User: The target is the transcription regulator PadR N-terminal domain-containing protein from Cuniculiplasma.

Target sequence: MMGNMFGKRRDLRFTILAVLRSGPKNGAEIMDSVEKMTFGMWRPSPGSLYPMLQKMVDENMIKKEPSGAYSLTQESDSWFGMGHMHNPFSGNSPRNYDEAVDEINGLVNFLEDIKANGSTKLKENKEVLDKIADRIRKLTSD

Starting binder: GYSREELIIILSLLFGIAASLAGLDEEDIDFDKFSDSQLTRFLAALRSVFEDYRRNKDKYGISDREMYSDFTRDMRSLFRAFEEEQQ

The predicted pose of the binder on its target:
């Protein structure tokens, strides 16, 4: 049985499970909840959160609802006493192509979630976002 | 309110995150020995202490790293005080 010595419950995975015990939340709502729970000491980055959410969906610890919110599965109740702990800051910088792509996808998912939550920030930043989209497109062109 | 399981997770997160931000070694802490009432009071005490640091950081003349270091030490002291309540 794994104790706190081998796995610390500051793990982003356990944090997500704790936040979702109060009900379904999308990624932006999870970020807000984690920040509140930790007295503002930690707000997970989109580049760390969204790849972890997808990983947890793939592992059937959580499921993504049609609304875009995530909710606990029945299997998640059995996982609270186990799991590998990761430093929540381990994803601060991508170390390879796959991690960099995951970071970008996570940031886009975050922007989608804040738009769904009623944010007008995407419209206010249209020119900047259009330029970013062009730069990304050029990465795969000659 | 939080359930017992949620309280234990939250407290564990607070200890780990604060120590990490302070650059201190993380300690294995066992919250399972406390009653639900003690866990609730412990979280409330930690929130009060941290909010005091946050509101008064400039007045104390400390950096963010020093604030997290001092908070971590206060958390560990409070943990021991709650242990002594059980005797």

Model: All structures and binding effects discussed here are predicted by computer, not measured in a laboratory.

User: The first design changes the binder by L13S+D28M+L46M. Leu13 rests against the target's Arg10 and Thr15, Leu46 against its Phe39, and Asp28 has no steady partner. What happens?

Model: It scores below the parent, here the starting binder, and has no reliable pose. Small, polar serine may strip away useful nonpolar surface, but the changes can't be separated.

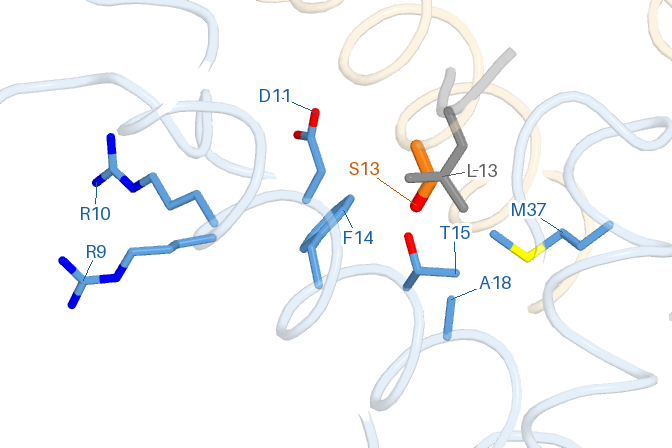
L13S near the target's Arg10 and Thr15, with the old side chain gray, the new one orange and target residues blue. Each close-up shows one of several predicted models, with close polar atoms joined by dashes; only those that persist from model to model count as bonds in the text.

User: What about D28H+L43F+F50M? The binder's Leu43 and Phe50 both touch the target's Phe39, Phe50 also reaches its Met41, and loop residue Asp28 is free.

Model: This scores level with the parent, which stays. The pose is uncertain, though keeping positions 43 and 50 large and hydrophobic may limit the disruption.

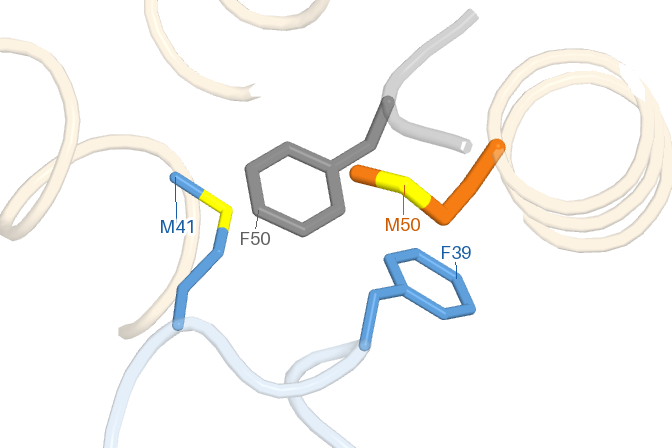
F50M beside the target's Phe39 and Met41.

User: Next is L13D+A18L+D28S. Leu13 meets the target's Arg10 and Thr15, Ala18 grazes its Met41, and Asp28 holds nothing.

Model: The design scores below the parent, without a dependable pose. Both polar replacements of Leu13 accompany a drop, suggesting a need for hydrophobic packing even beside an arginine, although neither comes alone.

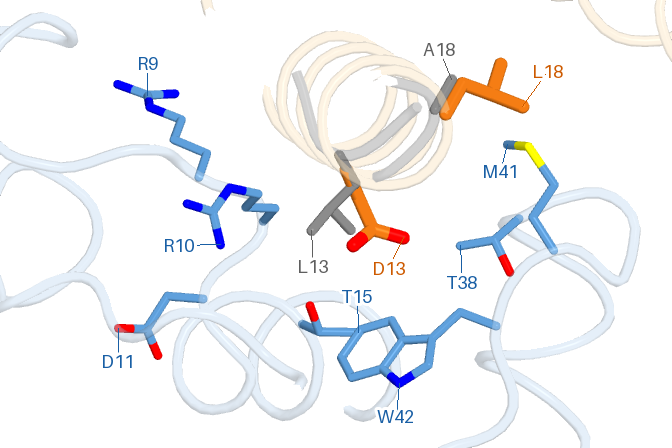
L13D+A18L laid onto the parent's pose, near the target's Arg10, Thr15 and Met41.

User: And L21V+F71M? Leu21 brushes the target's Met41, while Phe71, in the binder's third helix, lies against that residue and the target's Phe39.

Model: They score below the parent, and the binder's placement is unclear. A shorter side chain and a lost ring could each leave that hydrophobic patch less covered.

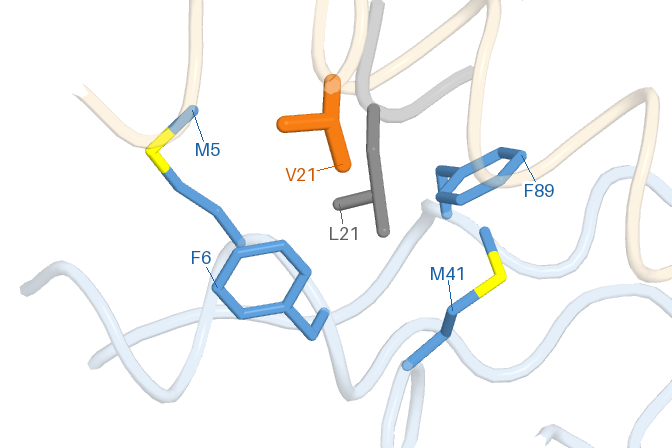
L21V near the target's Met5 and Met41.

User: In I10V+I17V+F50N, Ile10 starts on the target's Met37, Ile17 on its Thr38 and Trp42, and Phe50 on its Phe39 and Met41. How does that fare?

Model: It lands below the parent, with no trustworthy pose. Each change removes nonpolar surface, and asparagine probably suits the patch less than methionine does.

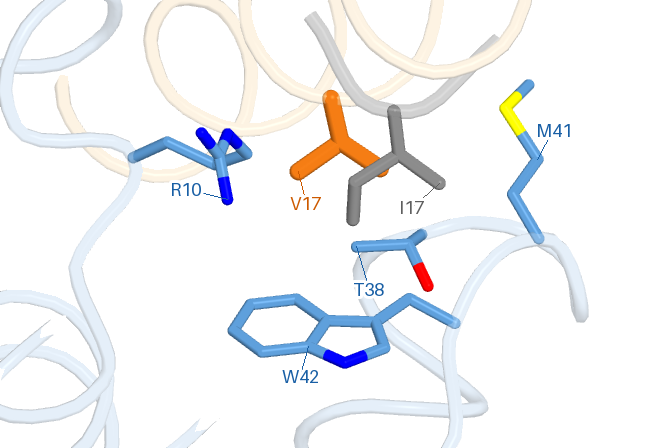
I17V beside the target's Thr38 and Trp42.

User: Now E6Q+S12E+S20K, all in the first helix. Glu6 leans on the target's Arg21, and neither serine has a regular contact.

Model: This scores above the parent and replaces it. Gln6 packs against the target's Ala18 and Arg21 and hydrogen-bonds to its Ser22 and Ala18 backbone. Glu12 hydrogen-bonds to the target's His84, and Lys20 reaches its Met5. All may help: the longer side chains reach farther, and glutamine can donate hydrogen bonds where glutamate normally cannot.

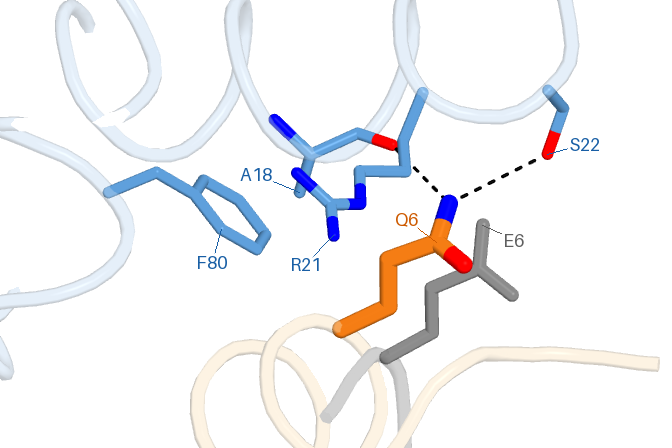
E6Q among the target's Ala18, Arg21 and Ser22.

User: What does I9W+E12D do? Ile9 touches the target's Ala18, Phe80 and His84, and Glu12 bonds to that histidine.

Model: It scores below the parent. The pose shifts, with Trp9 against the target's Phe14, Thr15 and Ala18, and Asp12 against its Gly7. The binder's Leu13 loses the target's Thr15. Tryptophan may be too bulky, or aspartate too short.

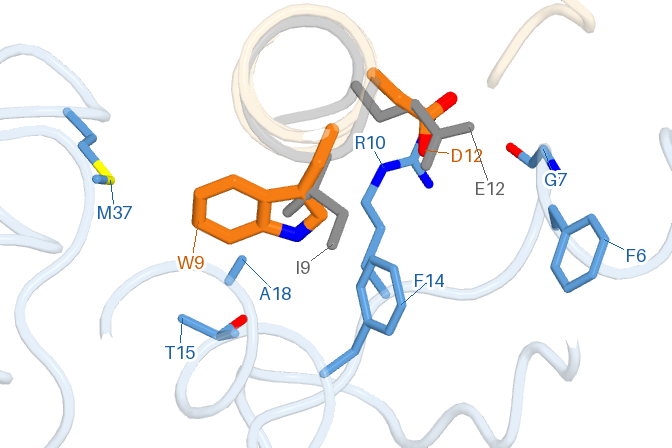
I9W+E12D near the target's Gly7, Phe14, Thr15 and Ala18.

User: Then I9V+K20L+L21K? Ile9 sits on the target's Ala18, Phe80 and His84, Lys20 on its Met5, and Leu21 on its Met5 and Met41.

Model: Scoring above the parent, this design carries forward. The pose moves: Val9 keeps only the target's Ala18, Leu20 meets its Pro88, and Lys21 retains its Met41. The binder's Tyr2 and Glu12 pick up the target's Met37 and Arg9, respectively. A smaller residue at position 9 may let the helix settle differently, though no change is isolated.

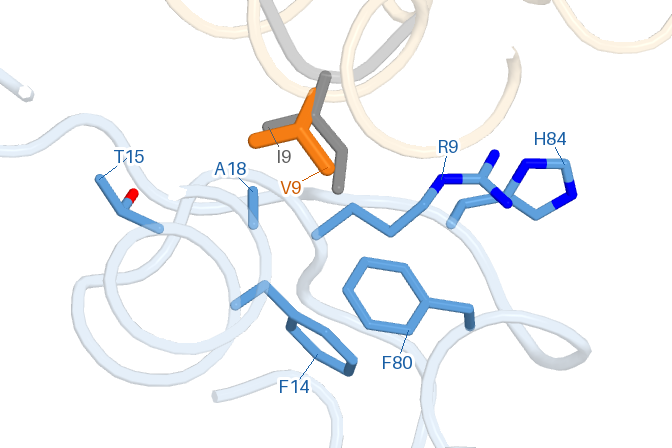
I9V near the target's Ala18, Phe80 and His84.

User: How about I8L+I17L+D70A? Ile8 skims the target's Arg9, Ile17 contacts its Thr38, Met41 and Trp42, and Asp70 has no steady partner.

Model: The result scores above the parent and takes over. Leu8 packs against the target's Arg9, Leu17 adds its Phe89, and Ala70 stays clear. The binder's Lys21 now hydrogen-bonds to the target's Met41 backbone. Leucine's shape may fit better, and both leucine and alanine favor helices.

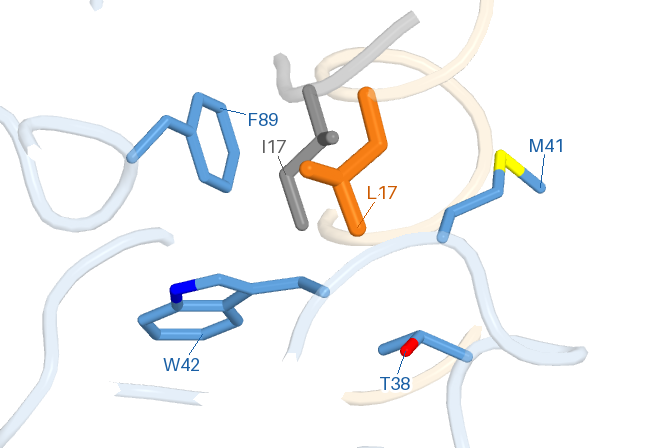
I17L among the target's Thr38, Met41, Trp42 and Phe89.

User: Consider Y2K+L8R+F50V. Tyr2 touches the target's Met37, Leu8 its Arg9, and Phe50 its Phe39 and Met41.

Model: That scores far below the parent, and no convincing pose emerges. Arginine at position 8 could repel the target's Arg9, while the other changes remove aromatic packing.

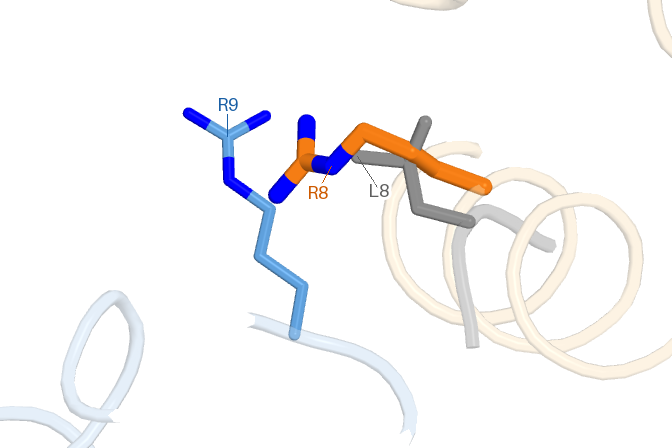
L8R beside the target's Arg9.

User: What of I29V+S77A, in the loop and third helix, where neither residue steadily touches the target?

Model: It scores about even with the parent and isn't kept. Both replacements also stay off the target, which likely explains the tie.

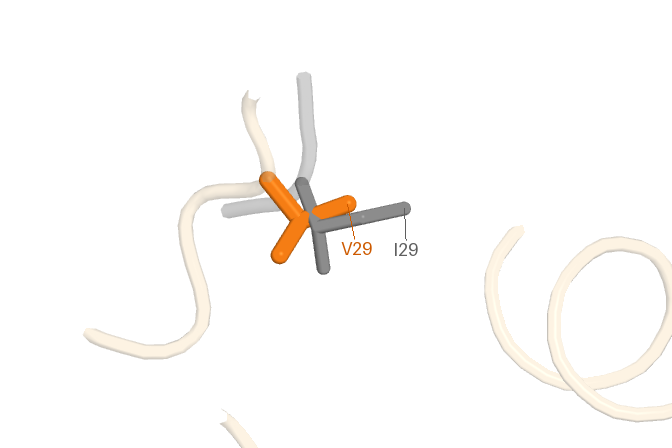
I29V, with no target residue close enough to draw.

User: And S3D+L20K? Ser3 just reaches the target's Arg21, and Leu20 rests on its Phe89.

Model: This one scores above the parent and becomes the new one. Asp3 forms a salt bridge with the target's Arg21, while the binder's Glu5 loses its own. Lys20 has no lasting contact, and the binder's Phe71 regains the target's Met41. The new charge pairing is a plausible cause, though Lys20 may contribute.

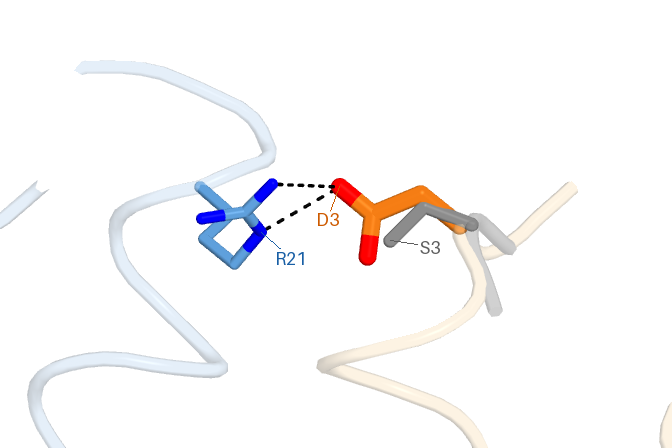
S3D beside the target's Arg21.

User: Next, F15Y+D28P+L46A. Phe15 grazes the target's Arg10, Asp28 brushes its Phe6 and Gly7, and Leu46 lies on its Phe39.

Model: The design ties with the parent, which remains. Tyr15 still only grazes the target's Arg10, Pro28 packs against its Phe6, and Ala46 nearly loses its Phe39. Either the gain and loss cancel, or these contacts matter little.

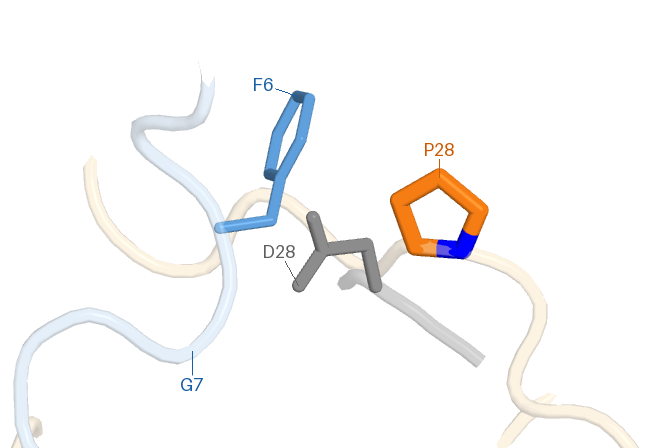
D28P near the target's Phe6 and Gly7.

User: What about R47Q+Y53L+F79Y? Only Arg47 regularly touches the target, at Phe39.

Model: It scores much the same, so the parent stands. Gln47 keeps that contact and the others remain clear, suggesting that position 47 supplies packing rather than charge.

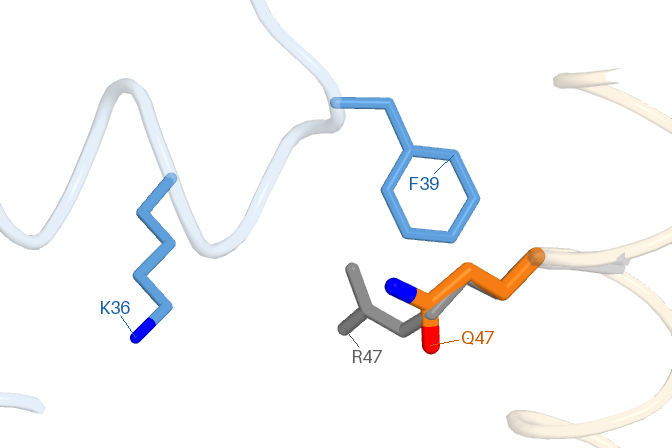
R47Q near the target's Lys36 and Phe39.

User: How does E12Y+L14G+L43F do? Glu12 salt-bridges the target's Arg9 and hydrogen-bonds along its Lys8 to Arg10. Leu14 covers the target's Thr38 and Phe39, and Leu43 also meets that ring.

Model: It falls far below the parent. Tyr12 lies against the target's Phe6 and Arg9 without the polar bonds, Gly14 only skims its Met41, and Phe43 keeps its Phe39. The binder's Leu46, Phe50 and Phe71 also lose contacts. Since L43F appears in an earlier tie, the lost acid and the helix-weakening glycine are likelier causes.

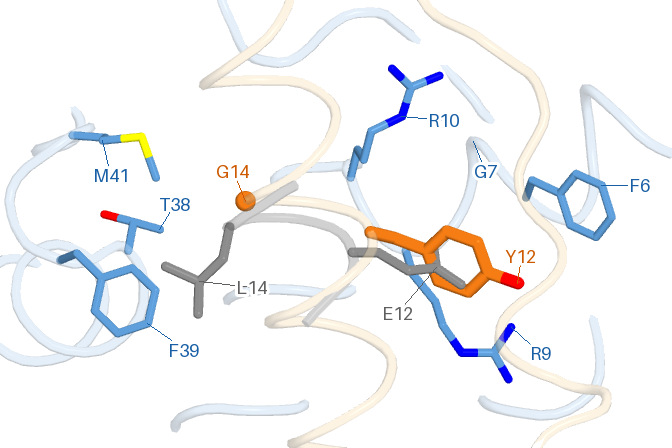
E12Y+L14G near the target's Arg9, Arg10, Thr38 and Phe39.

User: And I29V+Y68H? Ile29 is off the interface, and Tyr68 sits against the target's Met41.

Model: The pair scores far below the parent. Neither replacement holds a contact, the binder's Leu17 loses the target's Met41 and Trp42, and Lys21 loses its backbone hydrogen bond. I29V is part of an earlier tie, which points to Y68H. The larger, more hydrophobic tyrosine probably supports this whole patch.

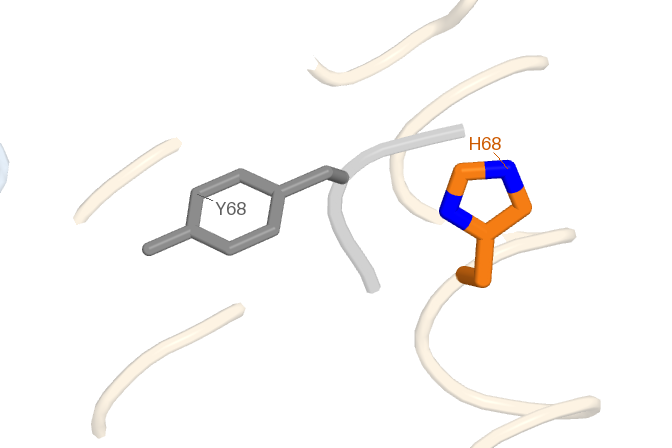
Y68H, with the parent laid onto the new pose and no target residue close enough to draw.

User: What happens with R54Q+N56L? Arg54 hydrogen-bonds to the target's Phe39 backbone, and Asn56 has no steady partner.

Model: It scores on a par with the parent and is set aside. Neither new residue holds on to the target, so that bond seems dispensable.

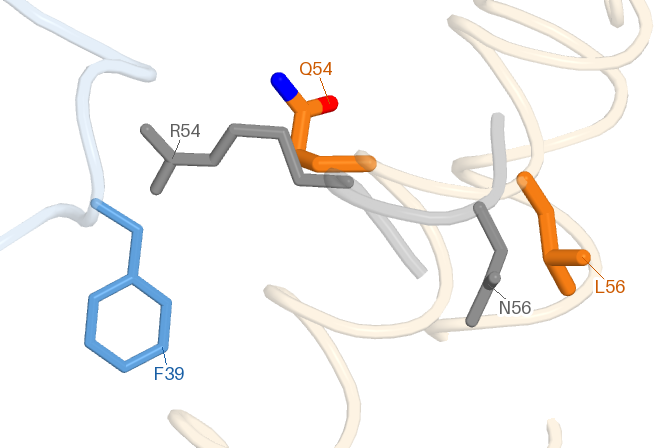
R54Q+N56L near the target's Phe39.

User: Which design is best overall?

Model: The one carrying S3D+E6Q+I8L+I9V+S12E+I17L+S20K+L21K+D70A. It scores far above the start, with a confidently predicted interface.

Its sequence: GYDREQLLVILELLFGLAAKKAGLDEEDIDFDKFSDSQLTRFLAALRSVFEDYRRNKDKYGISDREMYSAFTRDMRSLFRAFEEEQQ

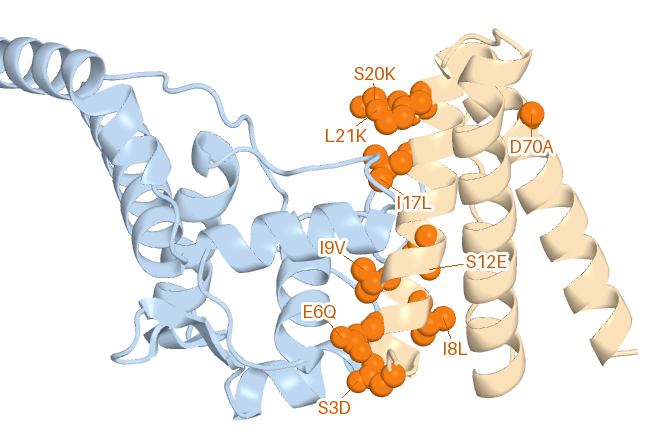
The final complex, with the target pale blue, the binder pale orange and side chains that differ from the start as orange spheres.

User: What does this target want from a binder?

Model: The predictions favor hydrophobic cover over the target's Met37, Thr38, Phe39, Met41 and Trp42, supplied by the binder's Ile10, Leu13, Leu14, Leu17, Phe50, Tyr68 and Phe71. Around it they favor acids at binder positions 3 and 12, facing the target's Arg21 and Arg9, and hydrogen-bond donors such as Gln6 and Lys21. Leucine suits position 8 and valine position 9, while 46, 47 and 54 appear tolerant.

With the caution that every change comes in a group, they disfavor polar residues at binder position 13, glycine at 14, small residues at 50, histidine at 68, tryptophan at 9, and positive charge at 8 beside the target's Arg9.